The target was ribonuclease H from Dialister: MQRKNFKTSAKKKYYIVKKGKNPGVYYNWPDCQKQVQGFPGAVYKGFVTREEAEAWYGKPVKEASHAPVLAPKKEIPDIRKQEVLYPPHIHPLDNSILSYNGVSMALSLPEELTIYTDGSCLVNPDGPGGFAAVFLSCEGKELLTLTGGEPSSTNNRMELRAAYEALKLADDGTVHTISFHTDSKYLQQAFTKGWVEKWKKNGWKTVQGTPVLNRDLWTAIDGFMERHRILFQWVKGHVGTRYNELCDRLAKEEAKDHR

The starting design was a helical minibinder of 87 residues: MKREEARKARREYDKFVRKNPNASFEEKLKKAEEIWKKILKGNEEDRELMMEVKDEIIKNFDKMSDGKKNYLIRLLIAFAIAVKEQR

The predicted pose of the binder on its target:
């Protein structure tokens, strides 16, 4: 049932060294190369799949990993199961993040990501809302867009939904380094003014002792951010990176579709 | 394939889903198939490949959340665009 891989050339992920400086399993060419370059009679081979590598090696081979796996953390609630919130629309733009292994398709994100987000309502509060995110590689390649909305919300909640949905998509079991771009002062102040640190210590309550607004999204966002390396890049609203403008347009289009 | 054509194909699927919030996954797959057949017009080998990929993916739909199913259907459209672009 296997077909040709139509995303990029089949990338070898496993290298077995049977004879070399240090025989064993390697997960990239440079590490394998160190073992065989300049070694007379080296015996080694690269493979796309673990199963192929195991068949040739005759010994167990562990699955390849893209990035360090952090220690398990508390379960992060899927807020979509508890409300009328729908999963976002995800639009892959770049072929290199798509793969098909003869059984299923997967979205494979690079370790380093740049993410732009935006969210707004047509009427604030209680009007139709929309949110968007754009994912880029560290080289600036457009990887995907993510959009969604709801019929009645607030500007601040839509900005948080954009961040939540983007981080949830990025949370794929590996650690990412994320350059996170937003012009949301709500998000910016929560982290730069220590609101999130204070809320974590006091059980997510305001100074009056009531639950903070959007606590459901804040707790989930905080959980995802603890799993990754987040670098906030606060965007000037009208200085106009292409991607801030794209997110704004996509979010407004989504809001209109939820009237 | 031009960027505008790719965007139009993705938008067509999104509009269908928004207009039909209660569509079954069978109806969503049928719409996606309509779209990728247009993308791959004139190449029956690529259209057959897309049908084989779809058939493999749906073998496990009953074990997937609705979110995962929706995600995979969108990936099918993206994959057809990728197949076209490799030509």
């Amino acid at each position: 049932m296997q077909r040709k891989n139509f995303k990029t050339s089949a990338k070898k992920k496993y290298y077995i060294v049977k004879k070399g400086k240090n025989p064993g399993v390697y997960y990239n060419w440079p590490d394998c190369q160190k073992q065989v370059q300049g070694f007379p009679g080296a015996v080694y081979k690269g493979f796309v799949t673990r199963e192929e590598a195991e068949a040739w090696y005759g010994k167990p081979v562990k699955e390849a990993s893209h990035a360090p796996v952090l220690a398990p953390k508390k379960e992060i609630p899927d807020i979509r199961k508890q409300e009328v919130l729908y999963p976002p629309h995800i639009h892959p733009l770049d072929n290199s993040i798509l793969s098909y292994n003869g059984v299923s398709m997967a979205l494979s994100l690079p370790e380093e990501l740049t993410i732009y987000t935006d969210g707004s309502c047509l009427v604030n509060p209680d009007g139709p809302g929309g949110f968007a995110a754009v994912f880029l590689s560290c080289e600036g390649k457009e990887l995907l867009t993510l959009t969604g909305g709801e019929p009645s919300s607030t500007n601040n909640r839509m900005e948080l939904r954009a961040a939540y949905e983007a981080l949830k998509l990025a949370d794929d079991g590996t650690v990412h380094t994320i350059s996170f771009h937003t012009d949301s002062k709500y998000l910016q102040q929560a982290f730069t003014k220590g609101w999130v640190e204070k809320w974590k210590k006091n059980g997510w309550k305001t100074v009056q002792g009531t639950p903070v607004l959007n606590r459901d999204l804040w707790t989930a966002i905080d959980g995802f951010m603890e799993r990754h390396r987040i670098l906030f890049q606060w965007v000037k609203g009208h200085v106009g990176t292409r991607y801030n403008e794209l997110c704004d347009r996509l979010a407004k289009e989504e809001a209109k579709d939820h009237r | 394939m031009k960027r505008e054509e790719a965007r139009k194909a993705r938008r067509e699927y999104d509009k269908f889903v928004r207009k039909n919030p209660n569509a079954s996954f069978e109806e969503k797959l049928k719409k996606a198939e309509e779209i990728w057949k247009k993308i791959l017009k004139g190449n029956e080998e690529d259209r057959e490949l897309m049908m084989e990929v779809k058939d493999e993916i749906i073998k496990n739909f009953d074990k997937m959340s609705d979110g995962k199913k929706n995600y995979l259907i969108r990936l099918l459209i993206a994959f057809a665009i990728a197949v076209k672009e490799q030509r």

The site centred on a hydrophobic patch of the target's strands, including Ile90, Pro92, Leu98, Tyr100, Met105 and Leu107. Binder helices 3 and 4 covered this patch, while helix 1 reached target His91 and Asp257. All structures and binding outcomes described here were computed, not measured.

For this binder, G67V was predicted to hinder binding. Binder Gly67, in helix 4, had no consistent target contact, and with valine there the binder could not be placed reliably. The contacts offered no explanation, although a branched side chain may fit poorly where glycine leaves room. The starting sequence remained the working design.

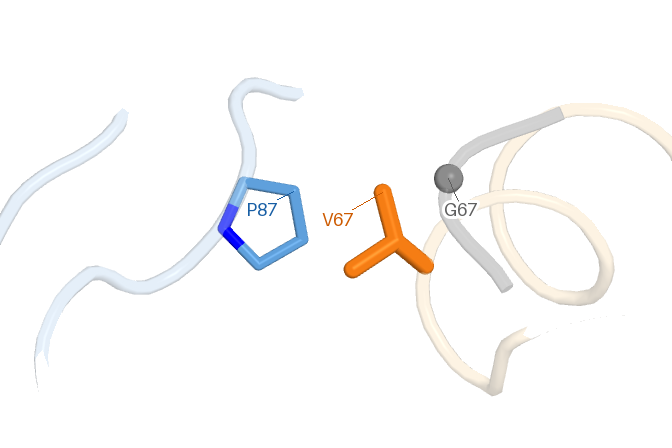
G67V is shown near target Pro87, with the old residue in gray, the new in orange and the target's residues in blue. These views use one predicted model apiece and draw its polar contacts as dashes; the description keeps to bonds found in a majority of the models.

D14H moved predicted binding downward. Binder Asp14, in helix 1, only grazed target His89 and His91, and the variant had no dependable bound arrangement. A small carboxylate may suit these histidines better than another imidazole ring does. Asp14 was retained.

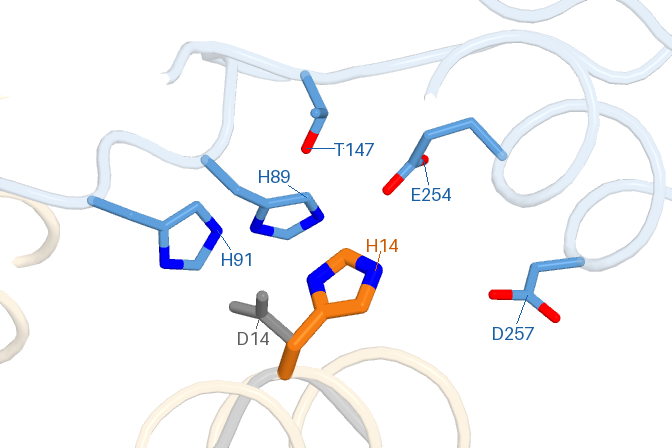
The D14H variant is laid onto the earlier design's pose, with target His89, His91, Thr147, Glu254 and Asp257.

Much tighter binding was computed for R10Y. Binder Arg10, in helix 1, had rested against target His91. In a shifted pose, tyrosine lay against target His89 and Ile90 and hydrogen-bonded to the Ile90 backbone. Its rigid ring and hydroxyl probably suited a strand offering both a packing surface and a free backbone group. Binder Arg3 also gained contacts with target Thr145 and Leu250, and binder Arg18 with target Tyr86, although helix 4 gave up some packing. R10Y entered the working design.

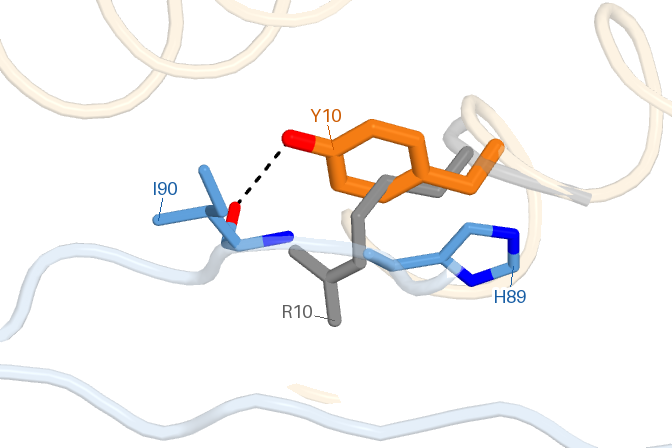
R10Y is shown with target His89 and Ile90, the old binder laid onto the new pose.

R7Y was binding-neutral in the prediction. Binder Arg7, in helix 1, had formed salt bridges with target Glu253, Glu254 and Asp257, whereas tyrosine leaned on target His91. The binder shifted, and new interactions, including a salt bridge from its Arg3 to target Glu142, may have offset the loss. Arg7 stayed.

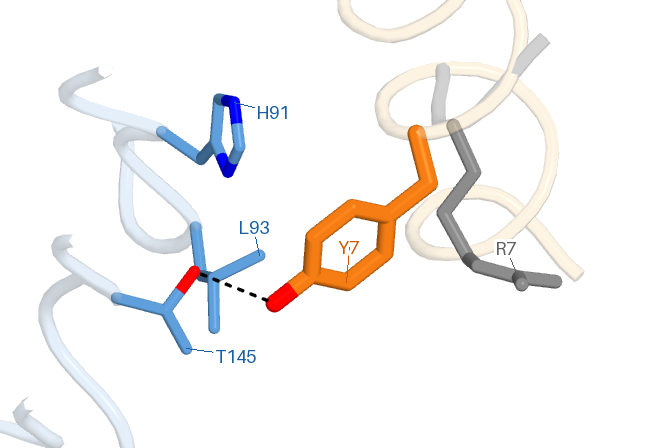
R7Y is shown with target His91, Leu93 and Thr145, the old binder laid onto the new pose.

With R18E, the direction of predicted binding was downward. Binder Arg18, in helix 1, had lain against target Tyr86, but glutamate found no lasting partner, and binder Arg74 lost its hydrogen bond to the backbone of target Pro88. Shorter reach and reversed charge could both have contributed. The change was discarded.

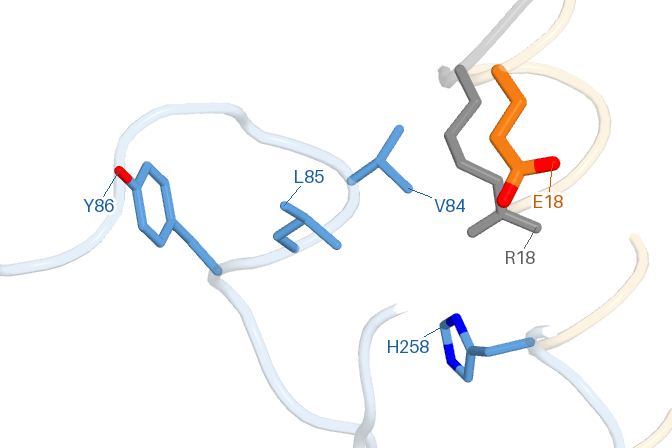
R18E is shown with target Val84, Leu85, Tyr86 and His258.

Weaker binding was computed for R3E. Binder Arg3, early in helix 1, had hydrogen-bonded to target Thr145 and touched Leu250. Glutamate instead met target Leu93 and sat near Glu142, where the like charges probably repelled. The pose shifted, and binder Tyr10 lost its hydrogen bond to target Ile90. Arg3 was kept.

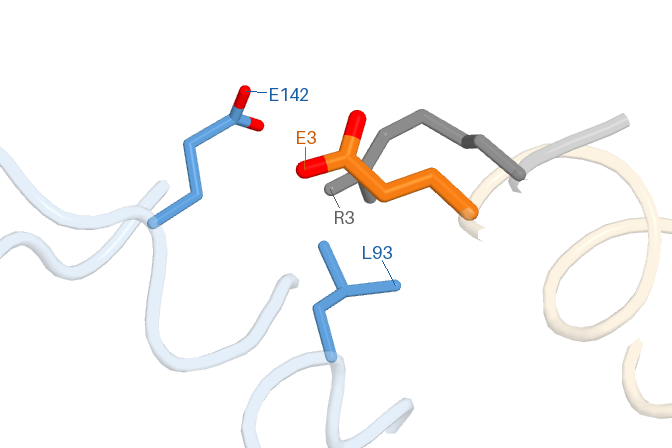
R3E is shown with target Leu93 and Glu142, the old binder laid onto the new pose.

L75I was predicted to hinder binding severely. Binder Leu75, in helix 4, had nestled against target Leu98 and Met105. Isoleucine kept Met105 but exchanged Leu98 for Leu107, and contacts elsewhere lapsed, including the hydrogen bond from binder Glu52 to target Tyr100. Because the two side chains are isomers, the likely cause was shape: isoleucine branches closer to the backbone. Leu75 remained.

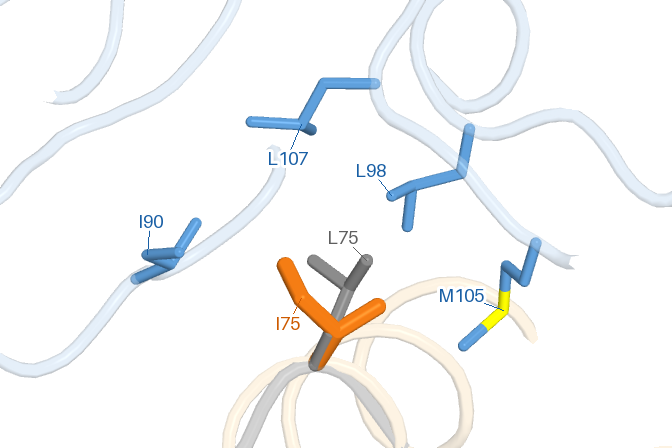
L75I is shown with target Ile90, Leu98, Met105 and Leu107.

L75W sent predicted binding sharply downward. With tryptophan replacing the leucine that met target Leu98 and Met105, no convincing complex emerged. The indole was probably too bulky. Together with the isoleucine result, this suggested that the position needed a particular fit as well as hydrophobicity. The working design kept leucine.

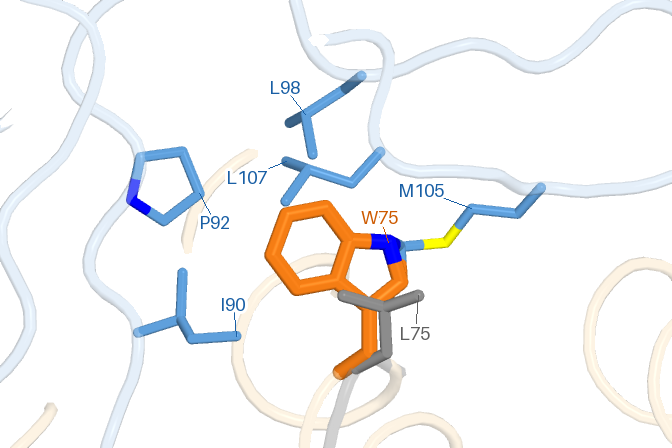
L75W is shown with target Ile90, Pro92, Leu98, Met105 and Leu107.

Essentially unaltered binding was computed for R18K. Where binder Arg18 had touched target Tyr86, lysine formed a salt bridge with target Asp257 in a shifted pose, and other helix 1 contacts were traded. Set beside the glutamate result, this suggested that positive charge mattered more here than any one partner. Arg18 was left in place.

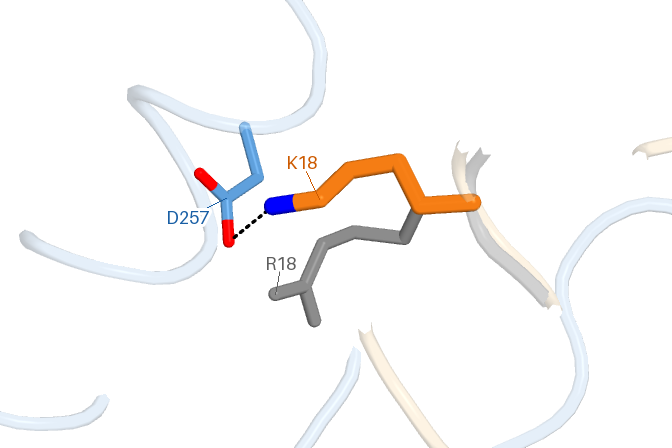
R18K is shown with target Asp257, the old binder laid onto the new pose.

For this binder, L72I hindered modelled binding. Binder Leu72, in helix 4, only brushed target Met105, and isoleucine had no regular target contact. Binder Ile57, Ala78 and Ile81 also lost their packing against target Met105, Ile90 and Pro92, respectively. Branching near the backbone may have disturbed how the helices sat together. The change was dropped.

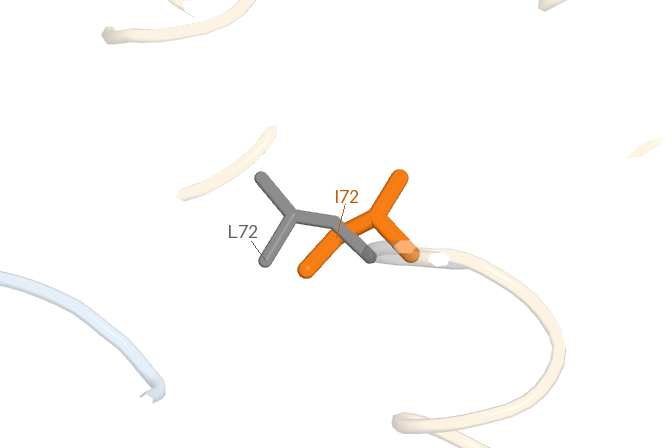
L72I is shown with the old binder laid onto the new pose and no target residue close enough to draw.

V83L moved predicted binding upward. Neither side chain at this helix 4 position made sustained contact with the target. The gains appeared in helix 1, where binder Arg7 and Arg18 hydrogen-bonded to the backbones of target Glu253 and Leu85, respectively, and binder Asp14 met target Pro87. The effect was presumably indirect, perhaps through leucine's greater helix propensity or altered packing within the binder. V83L joined R10Y in the working design.

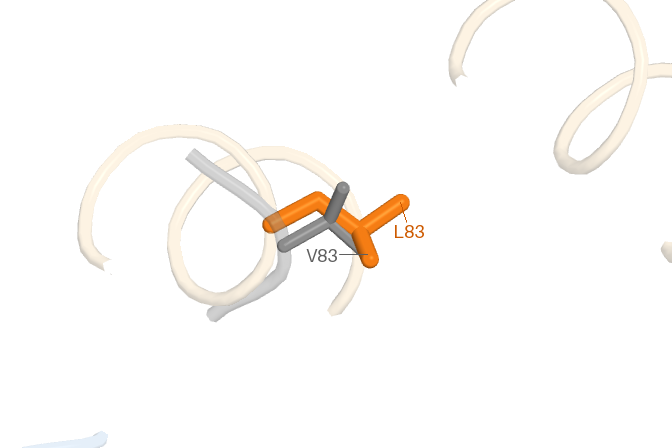
V83L is shown with no target residue close enough to draw.

Weaker binding was computed for R18E in this new background. Binder Arg18 now lay against target Leu85 and Tyr86 and donated a hydrogen bond to the Leu85 backbone. Glutamate, whose charged side chain cannot donate such a bond, merely skimmed Tyr86, and binder Asp14 lost contact with target Pro87. Arginine was again retained.

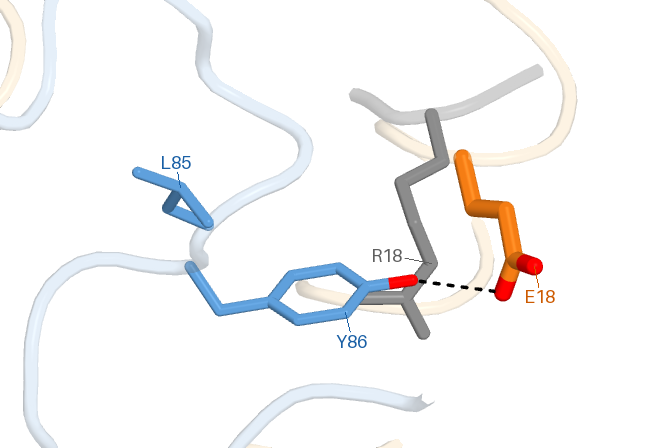
R18E is shown with target Leu85 and Tyr86.

E85R was predicted to help binding. Binder Glu85, near the end of helix 4, had scarcely reached target Asn95. Arginine lay against target Leu93 and hydrogen-bonded to the backbones of Pro92 and Leu93, probably because its long side chain brought donors within reach of their carbonyls. At the other end of the helix, binder Ser65 and the Gly67 backbone gained hydrogen bonds to target Asp78, although binder Arg7 lost its bond to the backbone of target Glu253. E85R was carried forward.

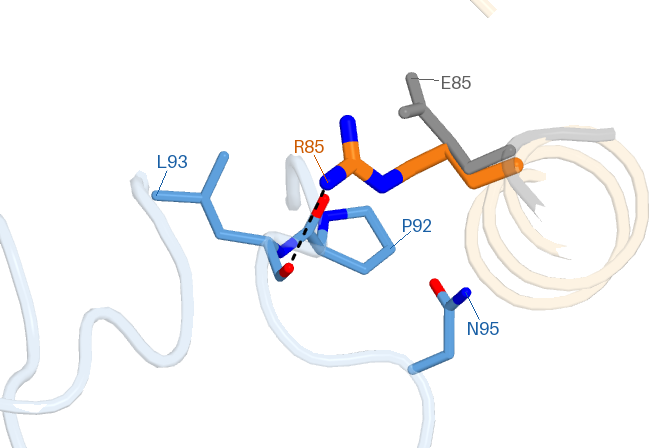
E85R is shown with target Pro92, Leu93 and Asn95.

V53L moved predicted binding in neither direction appreciably. Both valine and leucine at this helix 3 position sat against target Tyr100 and Met105. Binder Ala78 gained contact with target Pro92 as binder Ile81 lost it, and binder Leu75 parted from target Leu98. The extra bulk apparently redistributed packing without improving it, and Val53 stayed.

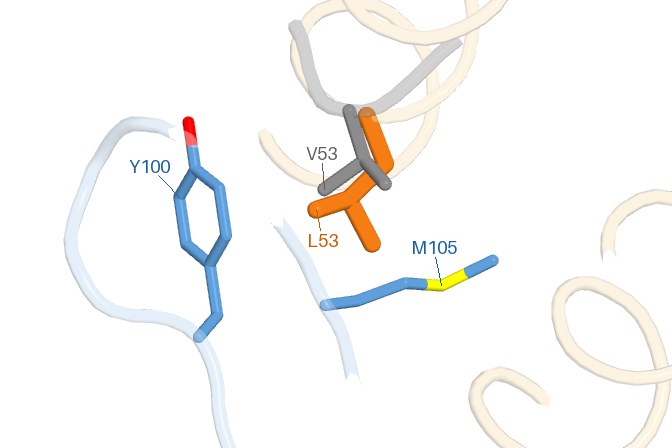
V53L is shown with target Tyr100 and Met105.

The best design overall was R10Y+V83L+E85R, with a confidently modelled interface and far better predicted binding than the start: MKREEARKAYREYDKFVRKNPNASFEEKLKKAEEIWKKILKGNEEDRELMMEVKDEIIKNFDKMSDGKKNYLIRLLIAFAIALKRQR

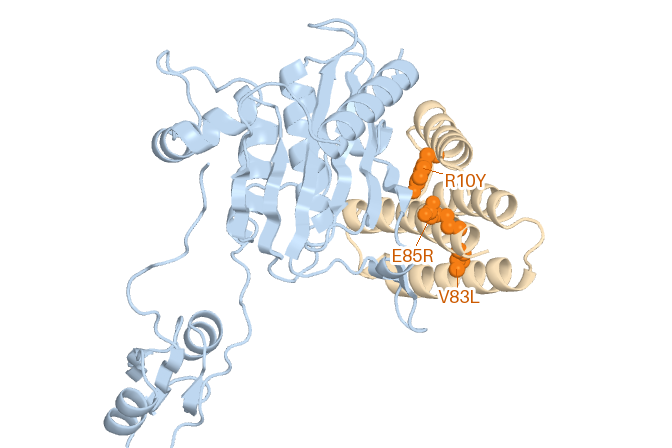
The whole final complex is shown with the target in pale blue, the binder in pale orange and the side chains that differ from the start as orange spheres.

The predictions favored a binder that covered target Leu98, Tyr100 and Met105 with well-fitted hydrophobic side chains, here Val53, Leu75, Leu76 and Phe79. Binder position 53 accepted valine or leucine, but position 75 strongly preferred leucine to isoleucine or tryptophan. Leucine was also favored at binder positions 72 and 83, despite little or no direct contact.

Around that patch, the predictions favored side chains able to hydrogen-bond to the target's backbone, notably binder Tyr10 and Arg85. They also favored a basic helix 1 beside the target's acidic Glu253 and Asp257, with arginine at binder position 3 and arginine or lysine at 18, although position 7 tolerated tyrosine. The binder changes they argued against were glutamate at 3 or 18, histidine for Asp14, valine for Gly67, isoleucine at 72 or 75, and tryptophan at 75.